# Substitutions in a minibinder against a HicA family toxin

The surface covered by this binder was a stretch of beta strands, bordered by loops and a helix, on a HicA family addiction module toxin from Bacteria candidate phyla. The strands presented isoleucines beside serine, threonine and histidine, with lysine and arginine nearby. The binder, a chain of 81 residues, lay across this surface with its first two helices.

Target sequence: MKLPVLKPRTLIKVLNKLEFYEVRKTGSHVILANKTSKQIISVPVHENKDIKKGLLRSIIRQTGLTVKEFIEML

Starting binder sequence: SWRRDFSYAERGALIFVRRHEAASGEEADYGRLIAQTFLNNGQAILEDAAEEIQQQGGDGQVEQQIRERFARLAALRRRLQ

Structure prediction before any mutation:
Amino acid sequence: MKLPVLKPRTLIKVLNKLEFYEVRKTGSHVILANKTSKQIISVPVHENKDIKKGLLRSIIRQTGLTVKEFIEML
Amino acid sequence: SWRRDFSYAERGALIFVRRHEAASGEEADYGRLIAQTFLNNGQAILEDAAEEIQQQGGDGQVEQQIRERFARLAALRRRLQ
């Protein structure tokens, strides 16, 4: 299934559904943590640009979801 | 640009590598975990840039700039070990 094109805000909404919540912001990144899994993910938010394909793929992998499962959460 | 995006990831990584080095126990573990996510972002940015340059027929100067940045990420990862 093809990777979607999405803004940082949309990616963060899906991460919130996966129980990743903001614990810190660095000016250019929002850092989210999942309390149960102890995983941490950083999302670039500077300039509100579309997230590049490889970066999105990397973030999806860090959640443990397949691309299909991620798309179903949109 | 990929260079600007990379610089933000690298700065974030460096901040938390330094925090990891300055701390112990749970605080050091937290710093390491945050640094790793920035390093992963930087890695993905460079991989995307490398793929794009190859699709455009290559560019030796840009490829060298990418290699230099991969080396910088590797150095930061070593500081977490």

All structures here were computer models, and every binding outcome was predicted from them rather than measured. Each step altered the template, meaning the best design up to that point, and was judged against it.

## Step 1: Glutamine in place of Tyr8

With glutamine in place of Tyr8, the binder was predicted to bind far worse. The tyrosine, on the first helix, had rested against the target's Ser28 and His46. Its ring may have helped steady this version of the binder, but the variant could not be placed reliably on the target, leaving no new contacts to inspect. The starting design remained the template.

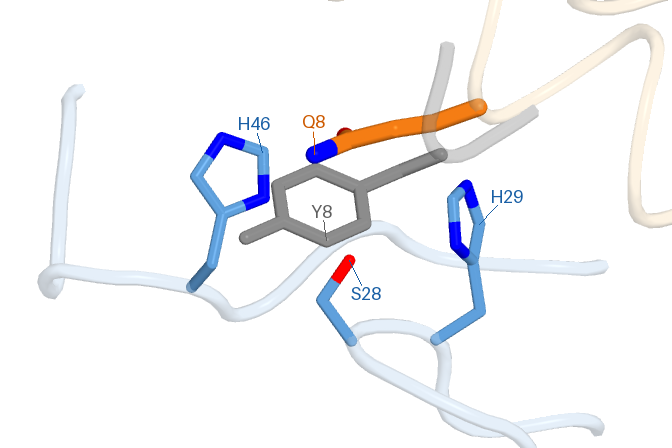
Glutamine (orange) in place of the binder's Tyr8 (gray), with the target's Ser28, His29 and His46 in blue. In every panel, a dashed line is a polar contact in that particular model; the discussion ignores those that don't recur across predictions.

## Step 2: Arginine in place of Leu33, phenylalanine in place of Asn40

Arginine in place of Leu33 and phenylalanine in place of Asn40, both on the second helix, gave a design predicted to bind better. Like the leucine, the arginine lay against the target's Ile40, and it added a hydrogen bond to the target backbone at Lys38. Arginine can do both because its polar tip sits on a hydrocarbon stem.

The asparagine had only grazed the target's Ser58 and Gln62, whereas the broader phenylalanine settled against Gln62. The binder's Asn41 also gained a hydrogen bond to that glutamine. Either substitution could have supplied the benefit, and both entered the template.

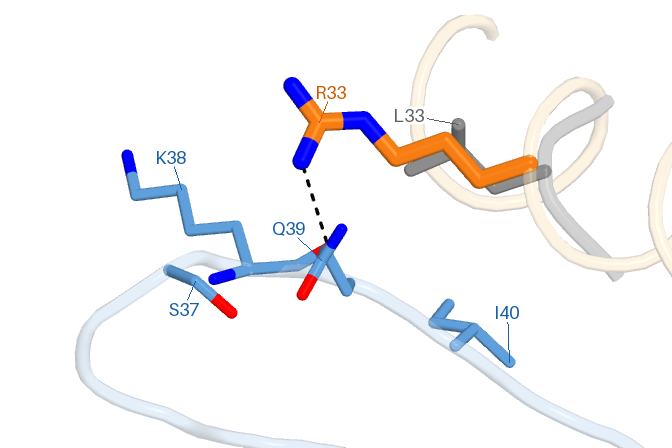
Arginine in place of the binder's Leu33, near the target's Lys38 and Ile40.

## Step 3: Glutamine in place of Thr37, alanine in place of Phe40

Predicted binding became far worse with glutamine in place of Thr37 and alanine in place of Phe40, and neither was kept. The threonine, on the second helix, had sat against the target strand from Ile40 to Ser42, hydrogen bonding to Ser42 and to nearby Gln62. No trustworthy complex emerged. The longer glutamine may have crowded the strand, or the missing ring may have been needed against the target's Gln62.

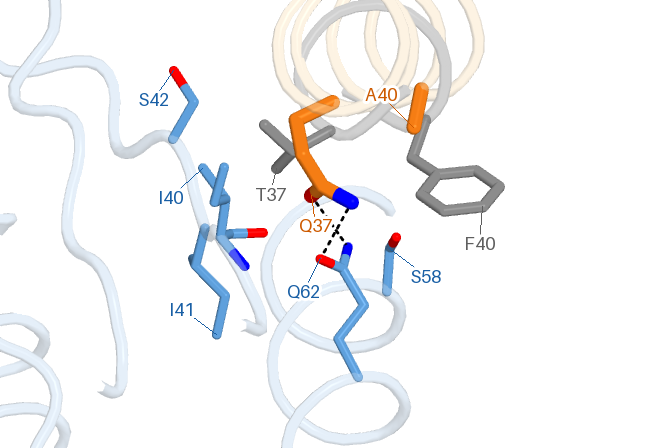
Glutamine and alanine in place of the binder's Thr37 and Phe40, with the target's Ile40, Ser42 and Gln62.

## Step 4: Tyrosine in place of Phe16, glutamate in place of Arg33

A variant carrying tyrosine in place of Phe16 and glutamate in place of Arg33 was predicted to bind far worse. The phenylalanine had reached from the first helix to the target's Arg24, Thr26 and Ile31, where an added hydroxyl might have been awkward to bury. Glutamate, for its part, could not donate the arginine's hydrogen bond to the target backbone. The variant's position was too uncertain to check either idea, and the template stood.

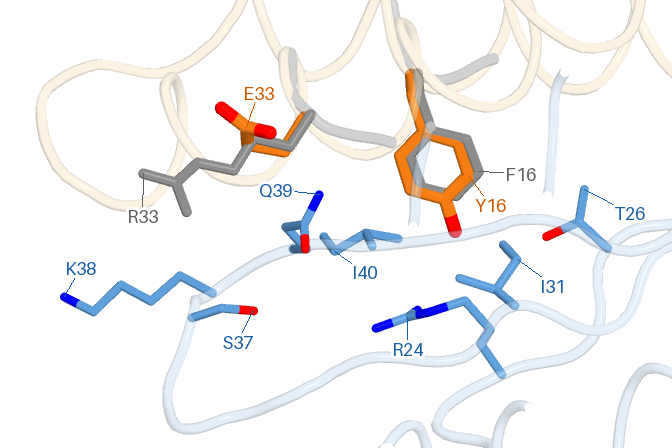
Tyrosine and glutamate in place of the binder's Phe16 and Arg33, with the target's Arg24, Thr26, Ile31, Lys38 and Ile40.

## Step 5: Valine in place of Thr37, leucine in place of Phe38

Far worse binding was predicted for valine in place of Thr37 together with leucine in place of Phe38. Valine resembles threonine in shape but lacks its hydroxyl, while leucine offers less surface than the ring that had covered the target's His29, Ile31 and Ser42. Modeling gave no dependable arrangement, and the two effects could not be separated. Both substitutions were dropped.

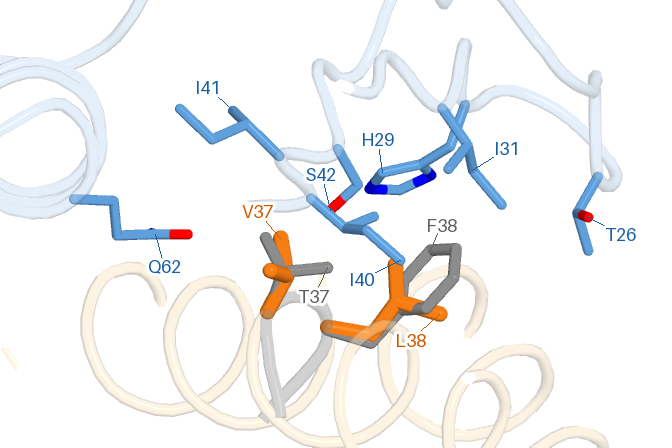
Valine and leucine in place of the binder's Thr37 and Phe38, laid onto the template's pose beside the target's His29, Ile31, Ile40 and Ser42.

## Step 6: Aspartate in place of Tyr8, asparagine in place of Phe40

Putting aspartate in place of Tyr8 and asparagine in place of Phe40 left the design predicted to bind far worse. Two aromatic rings, which had touched the target's His46 and Gln62 respectively, gave way to short polar groups. Losing that contact surface could have loosened the binder, although no credible complex was available to show it. The template was unchanged.

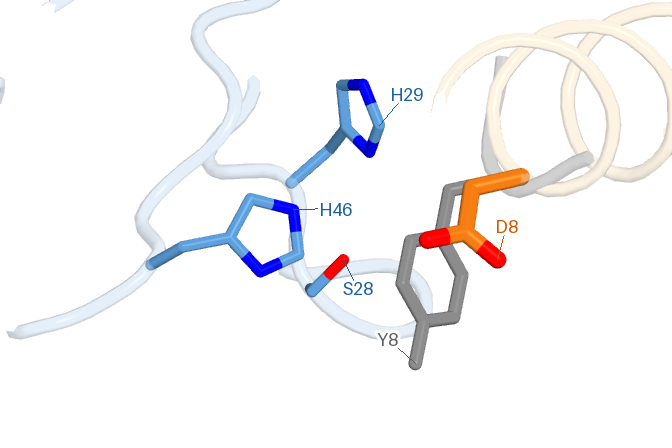
Aspartate in place of the binder's Tyr8, near the target's Ser28, His29 and His46.

## Step 7: Glutamate in place of Ile15

Glutamate in place of Ile15 produced a binder predicted to bind better, which became the template. The isoleucine, on the first helix, had merely brushed the target's Thr26, and the glutamate made no consistent contact, so the contacts did not explain the gain. Possibly a negative charge suited an exposed position near the target's Arg24 more than a hydrophobic group did.

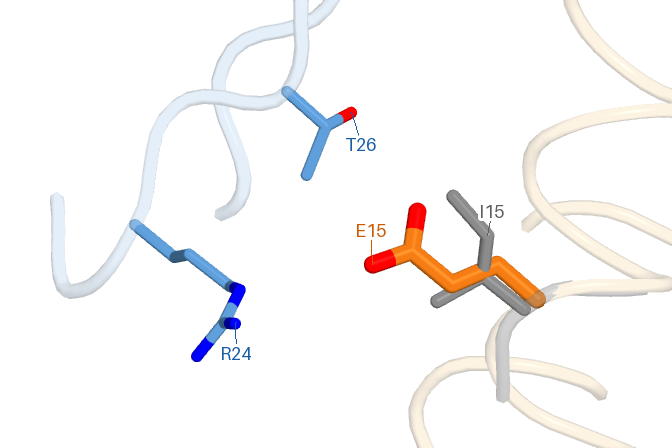
Glutamate in place of the binder's Ile15, near the target's Arg24 and Thr26.

## Step 8: Aspartate in place of Tyr8, glutamine in place of Asp48

The combination of aspartate in place of Tyr8 and glutamine in place of Asp48 was predicted to bind better, and both were carried forward. In the template, Asp48 on the second helix had scarcely reached the target's Lys52, Lys53 and Gly54. The longer, neutral glutamine lay against that glycine and hydrogen bonded to its backbone, which no side chain shields.

The binder's new Asp8 only skimmed the target's His29 and His46. Other contacts shifted too: binder Asp5 gained a salt bridge to target Lys52, while binder Arg4 lost one to target Glu47. The glutamine was a plausible source of the gain, though it was not tested alone. Evidently the tyrosine was dispensable in this setting.

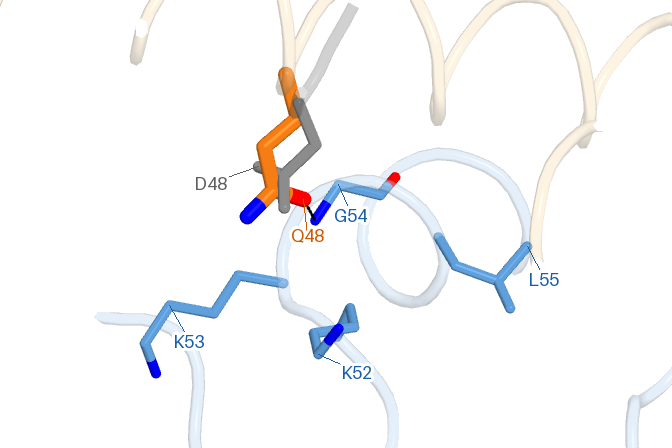
Glutamine in place of the binder's Asp48, beside the target's Lys52, Lys53, Gly54 and Leu55.

## Step 9: Valine in place of Phe38

With valine in place of Phe38, the prediction was for far worse binding. The ring had extended from the second helix across the target's Thr26, His29, Ile31 and Ser42, of which valine reached only His29. The binder's Tyr30 and Ile34 also lost contact with the target's Ile40. Valine was probably too small for this patch, and it was not retained.

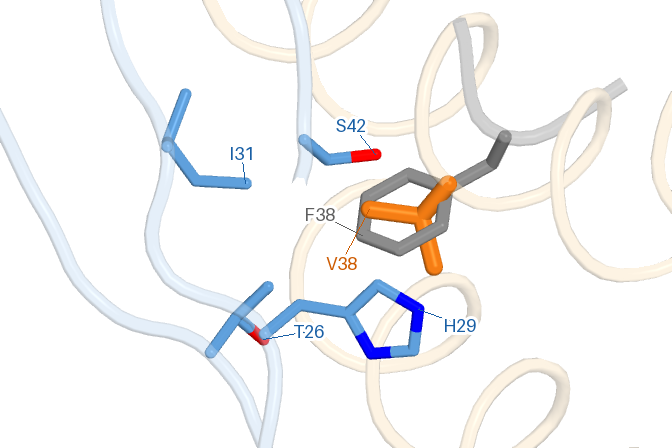
Valine in place of the binder's Phe38, among the target's Thr26, His29, Ile31 and Ser42.

## Step 10: Phenylalanine in place of Tyr30, asparagine in place of Phe40

The design with phenylalanine in place of Tyr30 and asparagine in place of Phe40 was predicted to bind worse and was set aside. On the second helix, the new Phe30 kept the tyrosine's contact with the target's Ile40 and also met its Val23. The asparagine, however, hardly reached the target's Gln62. That weakened contact seemed the likelier cost, although removing the tyrosine hydroxyl could have contributed.

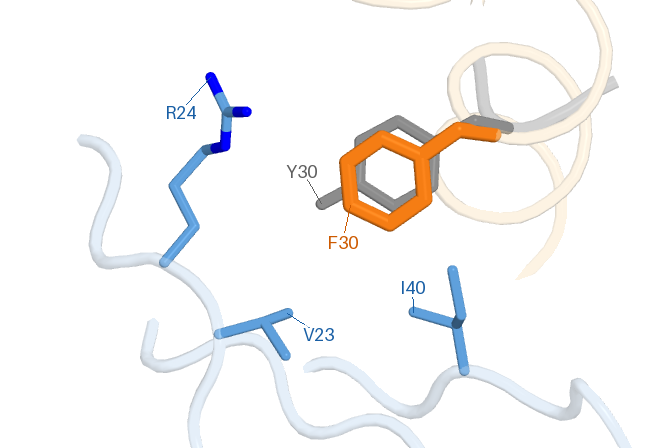
Phenylalanine in place of the binder's Tyr30, near the target's Val23, Arg24 and Ile40.

## Step 11: Leucine in place of Phe38

Leucine in place of Phe38, now on its own, made predicted binding far worse. It touched the same target residues as the ring had, although the binder's Phe40 and Asn41 lost hydrogen bonds to the target's Ser58. Having the same neighbors need not mean fitting equally well, and branched leucine presumably matched this surface less closely than a flat ring. The template kept phenylalanine.

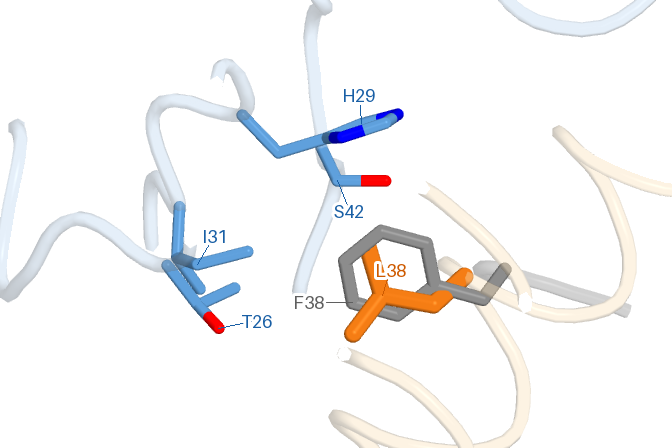
Leucine in place of the binder's Phe38, with the target's Thr26, His29, Ile31 and Ser42.

## Step 12: Phenylalanine in place of Tyr30, valine in place of Thr37

Pairing phenylalanine in place of Tyr30 with valine in place of Thr37 gave a variant predicted to bind far worse, and it was discarded. Each substitution removed a hydroxyl, and the threonine's had bonded to the target's Ser42 backbone and Gln62. Valine may have pressed a methyl group against these polar partners without satisfying them, but the modeled complex was too uncertain to confirm this.

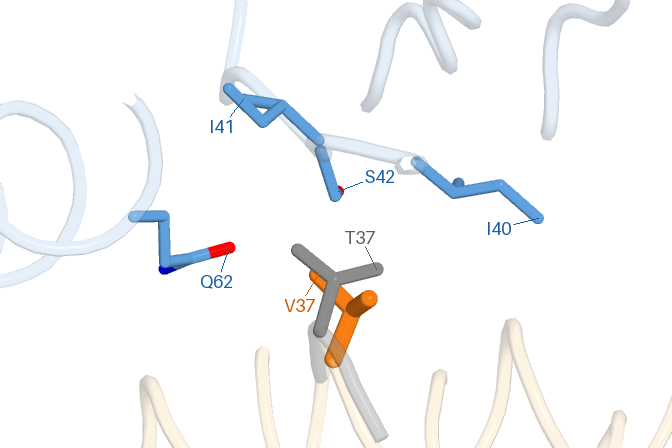
Valine in place of the binder's Thr37, beside the target's Ile40, Ile41, Ser42 and Gln62.

## Step 13: Threonine in place of Phe38

The binder was predicted to bind far worse with threonine in place of Phe38. Threonine formed a hydrogen bond to the target's Ser42 but gave up the ring's broad contact across the strands. The polar bond apparently could not repay that loss, and the template stayed as it was.

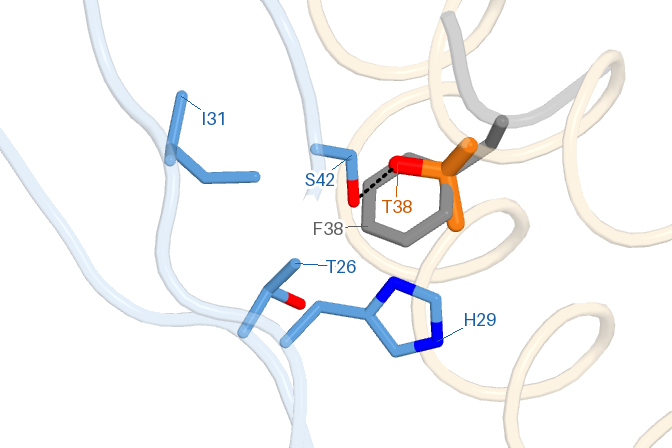
Threonine in place of the binder's Phe38, near the target's Thr26, His29, Ile31 and Ser42.

## Step 14: Alanine in place of Thr37

Better binding was predicted for alanine in place of Thr37, which joined the template. Alanine stayed against the target's Ile40 and Ile41 while giving up the threonine's hydrogen bonds, and the binder's Asn41 regained a hydrogen bond to the target's Ser42 side chain. A small residue that favors helices may have let the second helix sit more comfortably on the strand. The lost bonds may also have been worth little, since polar groups must shed water to form them.

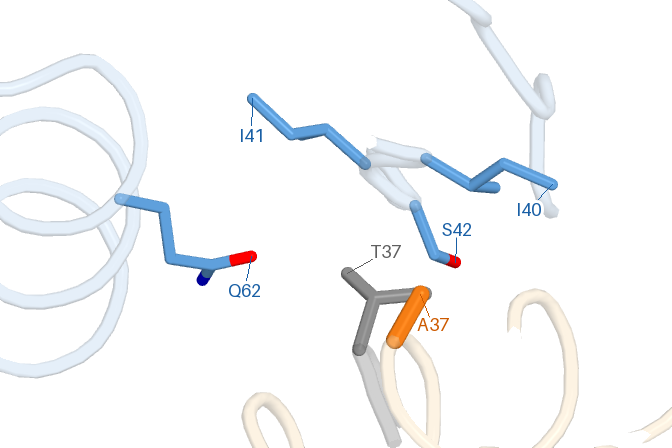
Alanine in place of the binder's Thr37, with the target's Ile40, Ile41, Ser42 and Gln62.

## Step 15: Glutamine in place of Phe38

Glutamine in place of Phe38 led to far worse predicted binding and was not adopted. It touched the target's His29 and hydrogen bonded to both that residue and Ser42, yet lost the ring's contacts with the target's Thr26 and Ile31. As with threonine, hydrogen bonding seemed a poor exchange for aromatic surface.

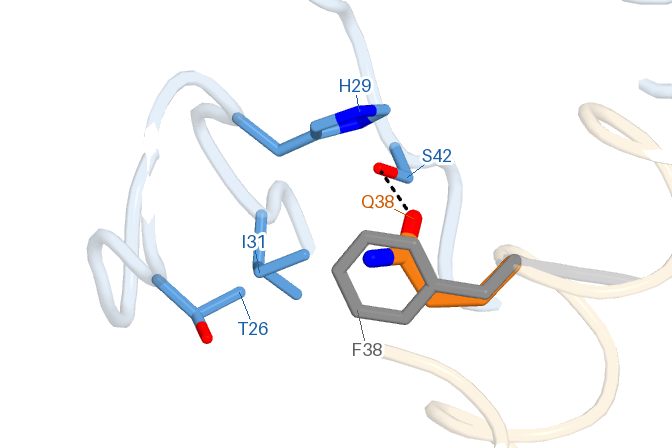
Glutamine in place of the binder's Phe38, among the target's Thr26, His29, Ile31 and Ser42.

## Step 16: Phenylalanine in place of Tyr30, serine in place of Ala37

Given phenylalanine in place of Tyr30 and serine in place of Ala37, the design was predicted to bind far worse, so the template held. The phenylalanine again met the target's Val23 and Ile40. Serine traded alanine's nonpolar contact with that isoleucine for hydrogen bonds to the target's strand backbone, Ser42 and Gln62. These richer contacts did not explain the decline. Burying a hydroxyl may have been costly, but every variant with Phe30 had also fared worse, so the cause remained open.

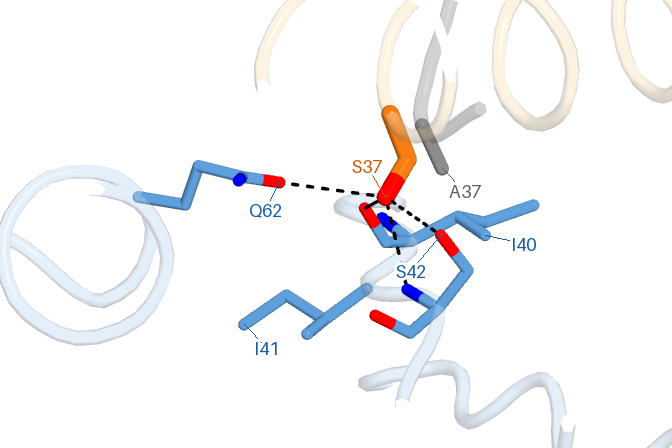
Serine in place of the binder's Ala37, beside the target's Ile40, Ile41, Ser42 and Gln62.

## Step 17: Valine in place of Arg33

For valine in place of Arg33, predicted binding was far worse, and the arginine stayed. Valine still touched the target's Ile40 but lost both the contact with its Lys38 and the backbone hydrogen bond there. The arginine's reach and bonding apparently outweighed any repulsion from that positively charged lysine.

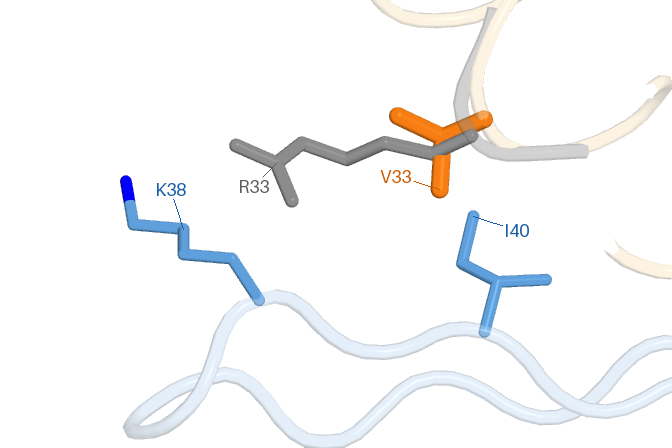
Valine in place of the binder's Arg33, near the target's Lys38 and Ile40.

## The best design

The template from step 14 ranked highest and was predicted to bind far better than the starting design. It carried aspartate in place of Tyr8, glutamate in place of Ile15, arginine in place of Leu33, alanine in place of Thr37, phenylalanine in place of Asn40 and glutamine in place of Asp48.

Final binder sequence: SWRRDFSDAERGALEFVRRHEAASGEEADYGRRIAQAFLFNGQAILEQAAEEIQQQGGDGQVEQQIRERFARLAALRRRLQ

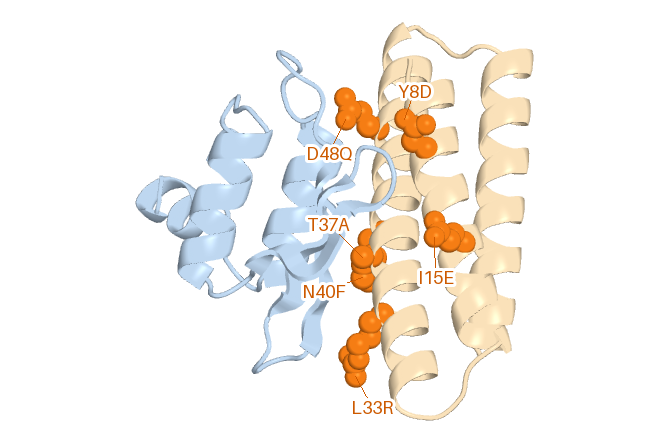
The whole final complex, with the target pale blue, the binder pale orange and the side chains that differ from the start as orange spheres.

## What the predictions favored for this target

The final interface was modeled with confidence and rested mainly on the binder's second helix. The clearest preference was for phenylalanine at binder position 38, over the target's Thr26, His29, Ile31 and Ser42. Beside it, the predictions favored a small alanine at position 37 and a long, hydrogen-donating arginine at position 33. Phenylalanine at position 40, glutamine at 48 and tyrosine at 30 were supported only by paired substitutions.

The binder's Ile34, Asn41 and Ala44 also lined the interface but were never varied. On the first helix, Phe16 supplied contact surface, glutamate was preferred to isoleucine at position 15, and the effect of replacing Tyr8 appeared to depend on the rest of the design.

The predictions argued against aliphatic or polar replacements for the binder's Phe38, a short hydrophobic residue at position 33 and, less certainly, anything larger than alanine at position 37. Along the target's strands, they appeared to favor a close fit over extra hydrogen bonds.